# Shaping a nanobody against an FtsK gamma domain-containing protein

The target is an FtsK gamma domain-containing protein from Candidatus Saccharibacteria; the sequence may cover just one domain.

Target sequence: MVAQPVQLDGKGGVVMDLSEGGDDKFKDAVRVVVERRKASTSMLQTRLGIGYQRAARIIEEMEERGIIGPQNGSKPRDVLISSPEELDELLAES

Its site combines hydrophobic helix residues (Phe26, Val30, Leu87, Leu90, Leu91), several glutamates, a stretch from Arg65 to Pro70, loop residues Leu80 and Ile81, and loops near the N-terminus.

Starting nanobody: QVQLQESGGGLVQAGGSLRLSCTASGRLFRLYAMGWFRQAPGKEREFVATVTGSGGSTDYADSVKGRFTISRDNAKNTVYLQMNSLKPEDTAVYYCAALDPMRPLRPSNFQYWGQGTQVTVSS

Computed backbone of the complex, before any changes:
């Protein structure tokens, strides 16, 4: 068996997706962020039905990948994908 | 989807400098992380440098830190590698590569590749 642990989501604990694609909610989270022009853990929790720590990790991953800007003091983070149409184009290419 | 073309390779004496360029096709270039990799004969391809899209964050292999600088010009769809203080050990085919931001930023995840440009550093 490949040395990738089975990841569980929801009731049982924190989910770590060790697959090449990362968290299986990641694409949905990016869609929400781009559509709403906002990178917020509470928004992701509500919209995706996920816990705080999972939402926070997804936000950190978005920053690491250059999808959103870094923390900007009291200002909102930049959302670097300009529109849902750009996101759709990225997803169609992959 | 993304097509990459390197240029600027050649023969240079040790201690010299060379600038590589890589031009990308595609309207979403500004969002892709770009990287340089190199492969010497008989060796595995190795990571050299990366730069994120509009964020501008960079990372380098330890062997090139302080000597090489990656940069990009999104208006020209071009990424550069400025190579200073070249050593014979830098001799390799240098490849430009691109990574969709929907994938984790890891050297192993780069998905689009150029054909490579030869850099030869003579002593």
């Amino acid at each position: 068996m490949v040395a990738q642990p089975v990841q569980l989501d929801g009731k049982g604990g924190v989910v770590m997706d060790l697959s090449e694609g990362g968290d299986d909610k990641f694409k949905d989270a990016v869609r929400v962020v781009v559509e709403r022009r906002k990178a917020s853990t509470s928004m992701l929790q509500t919209r995706l039905g996920i816990g705080y720590q999972r939402a926070a990790r997804i936000i950190e991953e978005m920053e690491e990948r250059g999808i959103i800007g870094p923390q900007n003091g009291s200002k909102p983070r930049d959302v670097l994908i300009s529109s849902p149409e750009e996101l759709d184009e990225l997803l169609a290419e992959s | 989807q993304v097509q990459l073309q390197e240029s600027g390779g050649g023969l240079v004496q040790a201690g010299g400098s060379l600038r590589l360029s890589c031009t990308a096709s595609g309207r979403l270039f500004r969002l892709y992380a770009m990287g340089w990799f190199r492969q010497a004969p008989g060796k595995e391809r190795e990571f050299v440098a990366t730069v994120t899209g509009s964020g501008g964050s960079t990372d380098y292999a330890d062997s090139v830190k302080g000597r090489f600088t990656i940069s990009r010009d999104n208006a020209k769809n071009t990424v550069y590698l400025q190579m200073n203080s070249l050593k014979p050990e830098d001799t390799a085919v240098y490849y430009c590569a691109a990574l969709d931001p929907m994938r984790p930023l890891r050297p192993s995840n780069f998905q689009y590749w150029g054909q490579g440009t030869q850099v030869t550093v003579s002593s």

Initially, binder Met102 in the CDR3 loop lies against the hydrophobic helix residues, while CDR1 meets target Glu86, Glu89 and Leu90. All structures and binding outcomes here are computed, and none comes from an experiment. Each variant is compared with its parent, the best design so far.

## CDR2, CDR3 and the surface around target Arg65

What does Ser54Asp + Asp100Leu + Leu105Ser do to the complex?

Result: Predicted binding is much weaker. Binder Ser105 gains a backbone hydrogen bond to target Arg65, which leucine only grazed, but Asp54 and Leu100 contact little. The nanobody shifts, and its Arg30, Leu31 and Met102 lose interactions with target Ser82, Ile81 and Arg65, respectively.

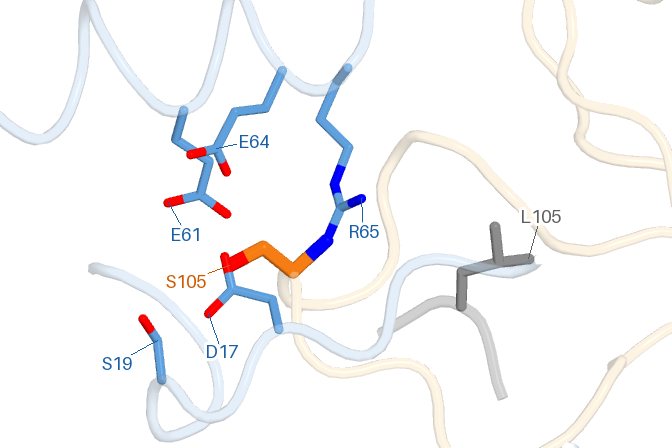
Leu105Ser is shown near target Glu64 and Arg65, with the old side chain gray, the new one orange and target residues blue. Here and below, any dashes link polar atoms that lie close in one sampled model; the text counts only contacts that most of the models share.

How does Gly55Leu + Met102Leu + Arg106His fare?

Result: It is predicted to stabilize the complex and becomes the parent. Binder Leu55 reaches target Glu63, where glycine had no lasting contact. Leu102 exchanges target Phe26 and Lys27 for Leu90 while keeping Val30, Leu87 and Leu91, so a compact, branched hydrophobe may suit this patch. His106 trades a salt bridge with target Glu64 for contact with Gln4 and Ser19.

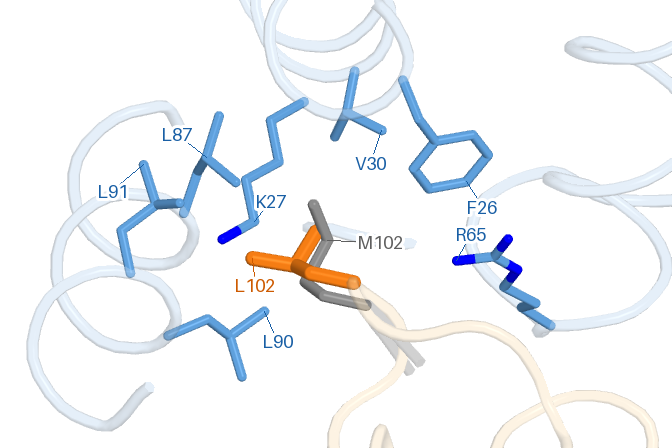
Met102Leu is shown among target Val30, Leu87, Leu90 and Leu91.

What follows from Gly53Trp + Ser54Asn + Leu55Asn?

Result: Predicted binding is weaker. Binder Trp53 adds contact with target Gly66, Pro70 and Leu80, but neither asparagine finds a steady partner. Losing Ser54's hydrogen bond to the target Gly66 backbone and Leu55's packing against target Glu63 may outweigh that gain.

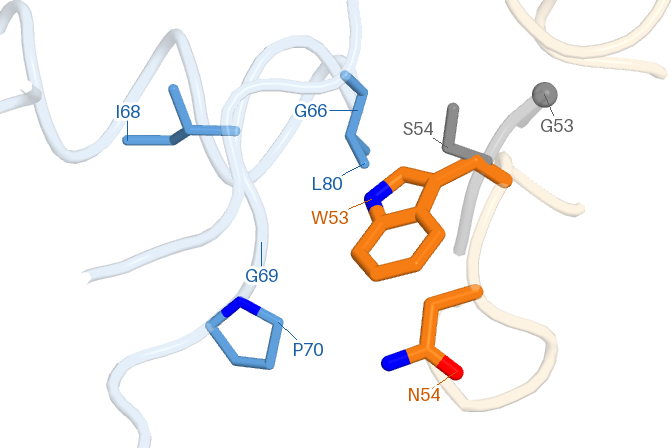
Gly53Trp + Ser54Asn appears beside target Gly66, Pro70 and Leu80.

## CDR1, CDR3 and the surface around target Leu90

How does Leu31Ala + Tyr32Met + Ser54Asn compare with the parent?

Result: It is predicted to destabilize the complex greatly, and no reliable binding arrangement emerges. In the parent, binder Leu31 rests on target Ile81, and Tyr32 touches target Leu90 and hydrogen-bonds to Glu93. Shortening the leucine and removing the ring and hydroxyl plausibly undermine CDR1, though Ser54Asn may contribute.

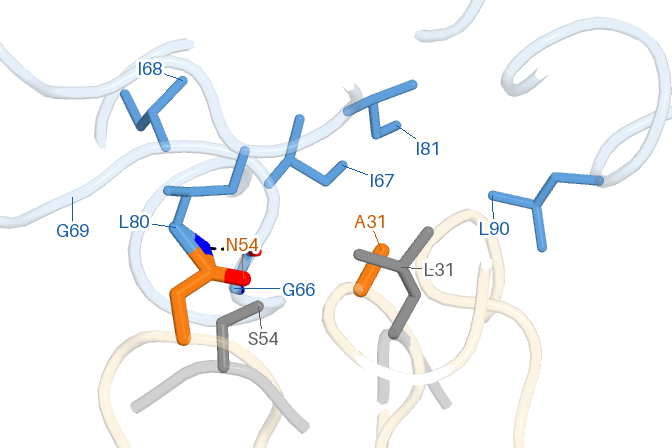
Leu31Ala + Ser54Asn is drawn with target Gly66, Leu80 and Ile81.

What is the effect of Tyr32Arg + Pro101Tyr?

Result: Predicted binding is far weaker, and the nanobody's placement is uncertain. Both original residues lie against target Leu90, with proline also meeting Ile67. A charge and a bulky ring may fit poorly on this nonpolar surface.

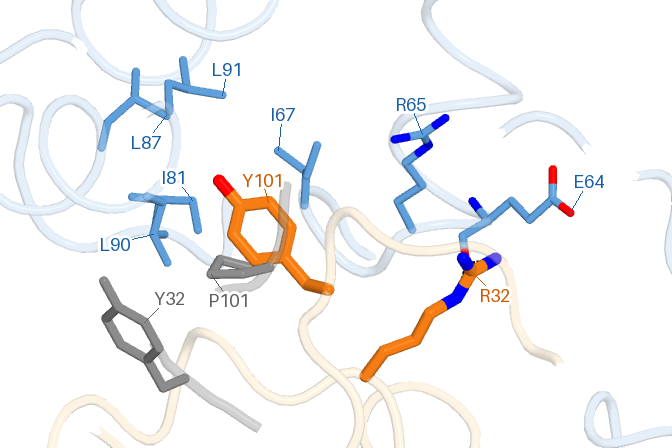
Tyr32Arg + Pro101Tyr is shown with target Ile67 and Leu90.

What happens with Leu31Pro + Asp59Ser?

Result: A large destabilization is predicted, leaving no dependable model of the contacts. Binder Asp59 only brushed the target, whereas Leu31 met target Ile81. Proline might remove that packing and distort CDR1, but the swaps are not tested separately.

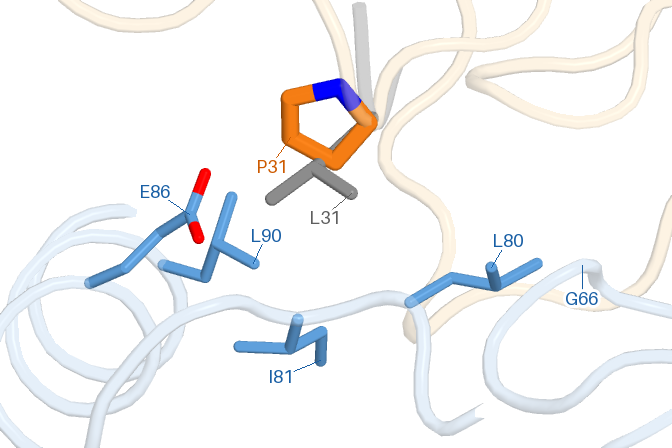
Leu31Pro appears with target Ile81, Glu86 and Leu90.

How does the complex respond to Leu102Asn + Arg103Ile?

Result: Predicted binding weakens sharply, and the new contacts cannot be assigned. Binder Leu102 lay among target Val30, Leu87, Leu90 and Leu91, where a polar amide would probably lack partners. Both original residues also made backbone hydrogen bonds to target Arg65.

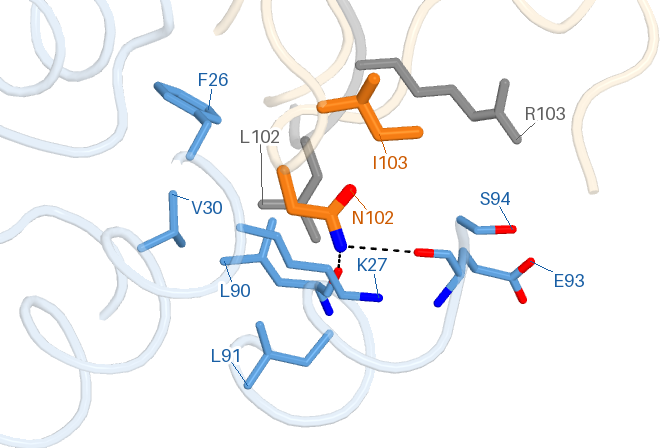
Leu102Asn + Arg103Ile is drawn with target Val30, Leu90 and Leu91.

What does Gly53Trp + Asp100Asn change?

Result: Predicted binding is stronger, and both swaps carry forward. Binder Asp100 hardly reached the target, but Asn100 hydrogen-bonds to the target Leu90 backbone and touches Ser94. Unlike a carboxylate, its amide can donate a hydrogen bond to a carbonyl. Trp53 adds packing against target Leu80, so the credit cannot be divided.

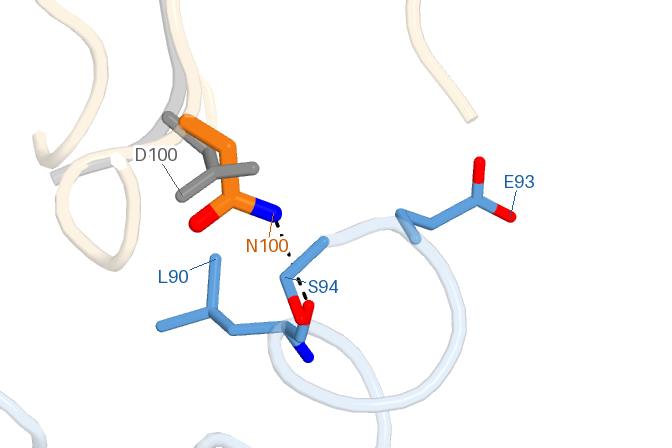
Asp100Asn is shown beside target Leu90, Glu93 and Ser94.

How does Tyr32Phe + Leu102Lys fare?

Result: The pair is predicted to destabilize the complex severely, with no trustworthy placement. Lysine brings a charge to where binder Leu102 met hydrophobic target side chains, a likely penalty. Position 32 keeps the ring that touched target Leu90, and the cost of losing its hydroxyl is unknown.

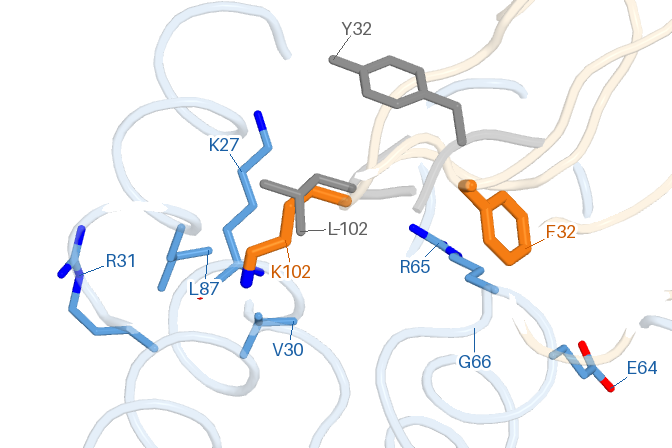
Tyr32Phe + Leu102Lys is overlaid on the parent's pose near target Val30, Arg65 and Leu87.

What comes of Asn100Gly + Pro107Trp?

Result: Predicted binding is much weaker. Glycine forfeits the hydrogen bond to target Leu90, and Trp107 merely skims target Leu8. The nanobody moves, and its Pro101 and Arg103 lose backbone bonds to target Arg65. Adding glycine while removing proline may loosen CDR3.

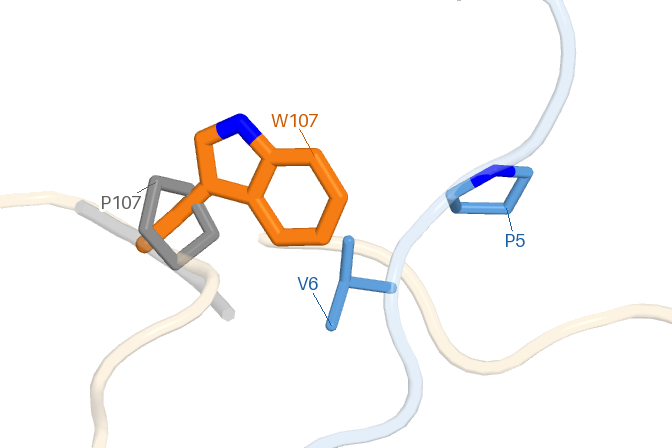
Pro107Trp appears near target Pro5 and Val6.

What is the effect of Trp53Tyr + Leu102Tyr?

Result: This variant is predicted to destabilize the complex. Binder Tyr53 adds target Gly66 and Pro70 to its contacts, and Tyr102 adds Phe26 and Lys27 while losing Ser94. However, the binder repositions and its Arg103 loses the bond to target Arg65, perhaps because the ring at 102 needs more room.

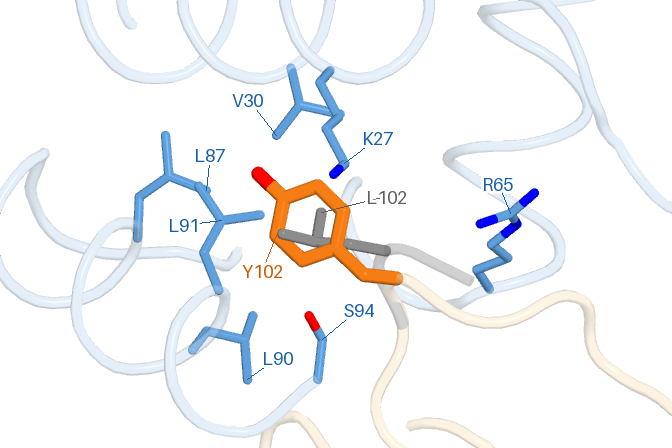
Leu102Tyr is shown among target Lys27, Val30, Leu87 and Leu91.

## CDR2 and the target's N-terminal loops

How does Ser54Thr + Asp59Ala compare with the parent?

Result: It is predicted to stabilize the complex and is the new parent. Neither old residue had a steady contact in the preceding design. Binder Thr54 hydrogen-bonds to the target Gly66 backbone and touches Leu80, plausibly helped by having both a hydroxyl and a methyl. Ala59 meets the nonpolar target Leu18, while Trp53 loses its contact with target Leu80.

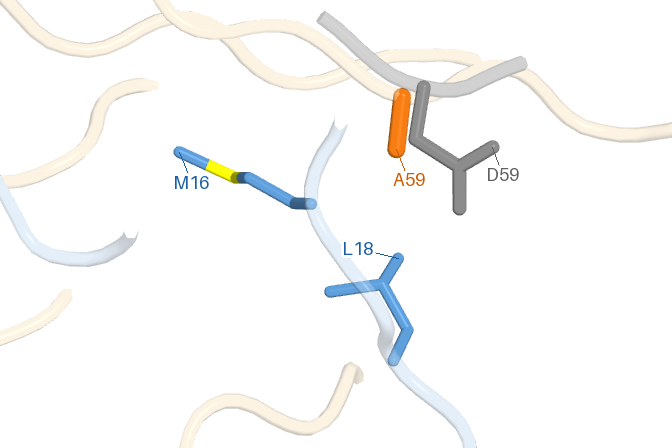
Asp59Ala is drawn beside target Met16 and Leu18.

What happens with Ser57Gly + Thr58Ser + Gln111Arg?

Result: Weaker binding is predicted. Binder Ser57 and Thr58 held target Val14 and Met16 through packing and backbone hydrogen bonds, respectively. Their more flexible replacements only graze target Leu8 in a shifted complex. Arg111 also loses glutamine's hydrogen bond to the target Glu93 backbone.

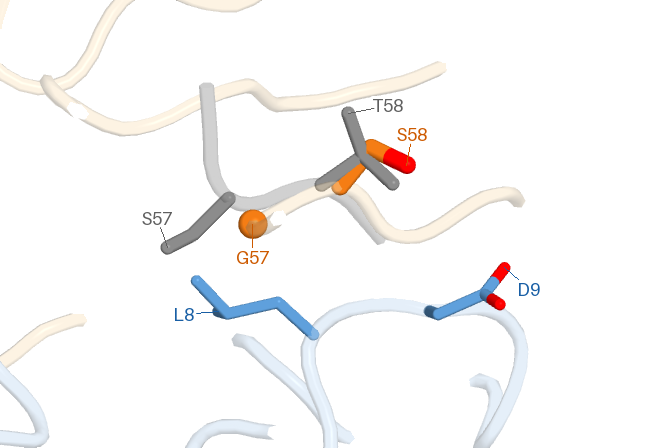
Ser57Gly + Thr58Ser appears near target Leu8 and Asp9.

What follows from Arg27Lys + Thr52Val + Ala59Asp?

Result: Predicted binding is stronger, and all three swaps are kept. The restored binder Asp59 now touches target Leu8 and Asp9 and hydrogen-bonds to the backbone of Asp9 and Gly10. This may offset losses elsewhere: Lys27 meets target Glu89 without the former salt bridge, and Val52 gives up target Met16.

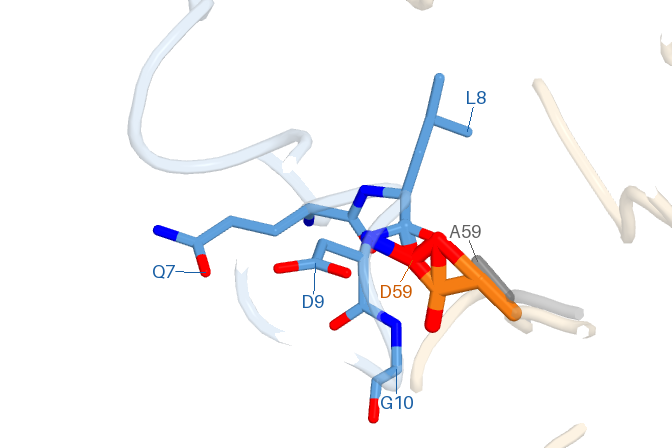
Ala59Asp is shown with target Leu8, Asp9 and Gly10.

## Side chains across the three CDRs

What does Leu31Ile + His106Tyr do?

Result: It is predicted to destabilize the complex. Binder Ile31 settles against target Leu90, which leucine only brushed, and Tyr106 loses a marginal contact with target Leu8. These changes do not explain the outcome.

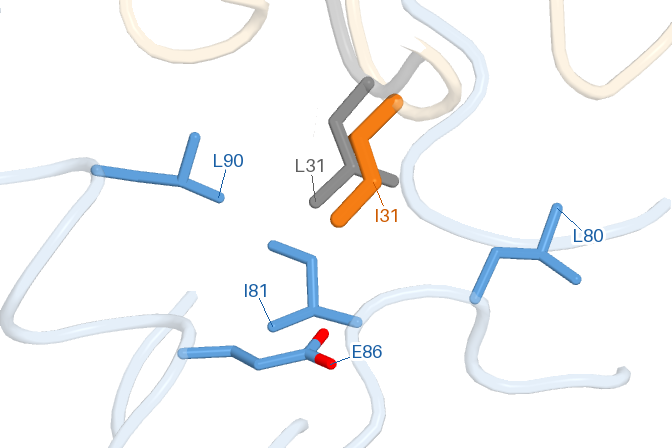
Leu31Ile is drawn near target Ile81, Glu86 and Leu90.

How does Arg103Gly + Pro107Val fare?

Result: Predicted binding is far weaker. Binder Gly103 keeps the backbone bond to target Arg65, but neighboring Leu102 loses its own, and both lose target Ser94. Position 107 moves from target Leu8 to Val6. A more flexible CDR3 is again a possible cause.

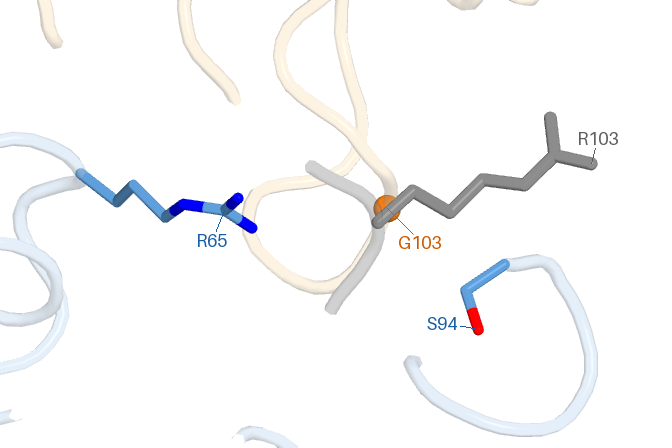
Arg103Gly appears with target Arg65 and Ser94.

What comes of Tyr32Lys + Leu55Ile?

Result: The swaps are predicted to destabilize the complex greatly. Binder Lys32 meets target Arg65 instead of Leu90, bringing like charges together. Ile55 only skims target Glu63 and Glu64, whereas leucine lay against Glu63, Gly66 and Leu80, suggesting that the position of the branch matters.

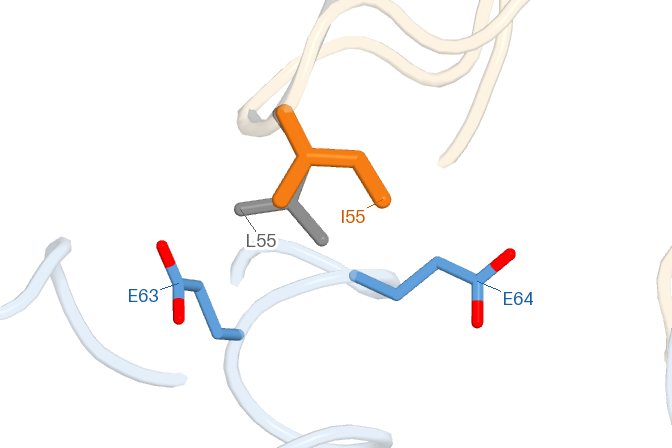
Leu55Ile is shown beside target Glu63 and Glu64.

## The whole interface

The best design is the parent produced by Arg27Lys + Thr52Val + Ala59Asp. Its predicted binding is far stronger than the starting nanobody's, and its interface is modelled with confidence. Overall, it carries Arg27Lys + Thr52Val + Gly53Trp + Ser54Thr + Gly55Leu + Asp100Asn + Met102Leu + Arg106His.

Final sequence: QVQLQESGGGLVQAGGSLRLSCTASGKLFRLYAMGWFRQAPGKEREFVATVVWTLGSTDYADSVKGRFTISRDNAKNTVYLQMNSLKPEDTAVYYCAALNPLRPLHPSNFQYWGQGTQVTVSS

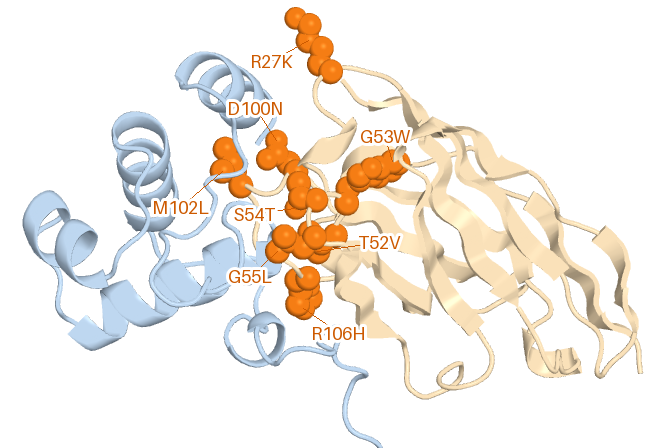
The final complex shows the target in pale blue, the binder in pale orange and side chains that differ from the start as orange spheres.

Because swaps always come in groups, preferences at single positions are inferences. The predictions favor a CDR3 with leucine at 102 against the target's hydrophobic helices, asparagine at 100 bonding to the target Leu90 backbone, and the backbone of 101 to 103 engaging target Arg65. In CDR1, they favor keeping Leu31 and the packing of Leu28 and Tyr32 against target Leu90. In CDR2, they favor a small hydroxyl-bearing residue at 54 for target Gly66 and leucine at 55. Binder position 59 depends on context, with aspartate apparently useful when it reaches the target's N-terminal backbone.

The predictions disfavor variants that put polar, charged or aromatic side chains at binder position 102, replace Tyr32, place aspartate or asparagine at 54, or add glycine to CDR3 while removing Pro107.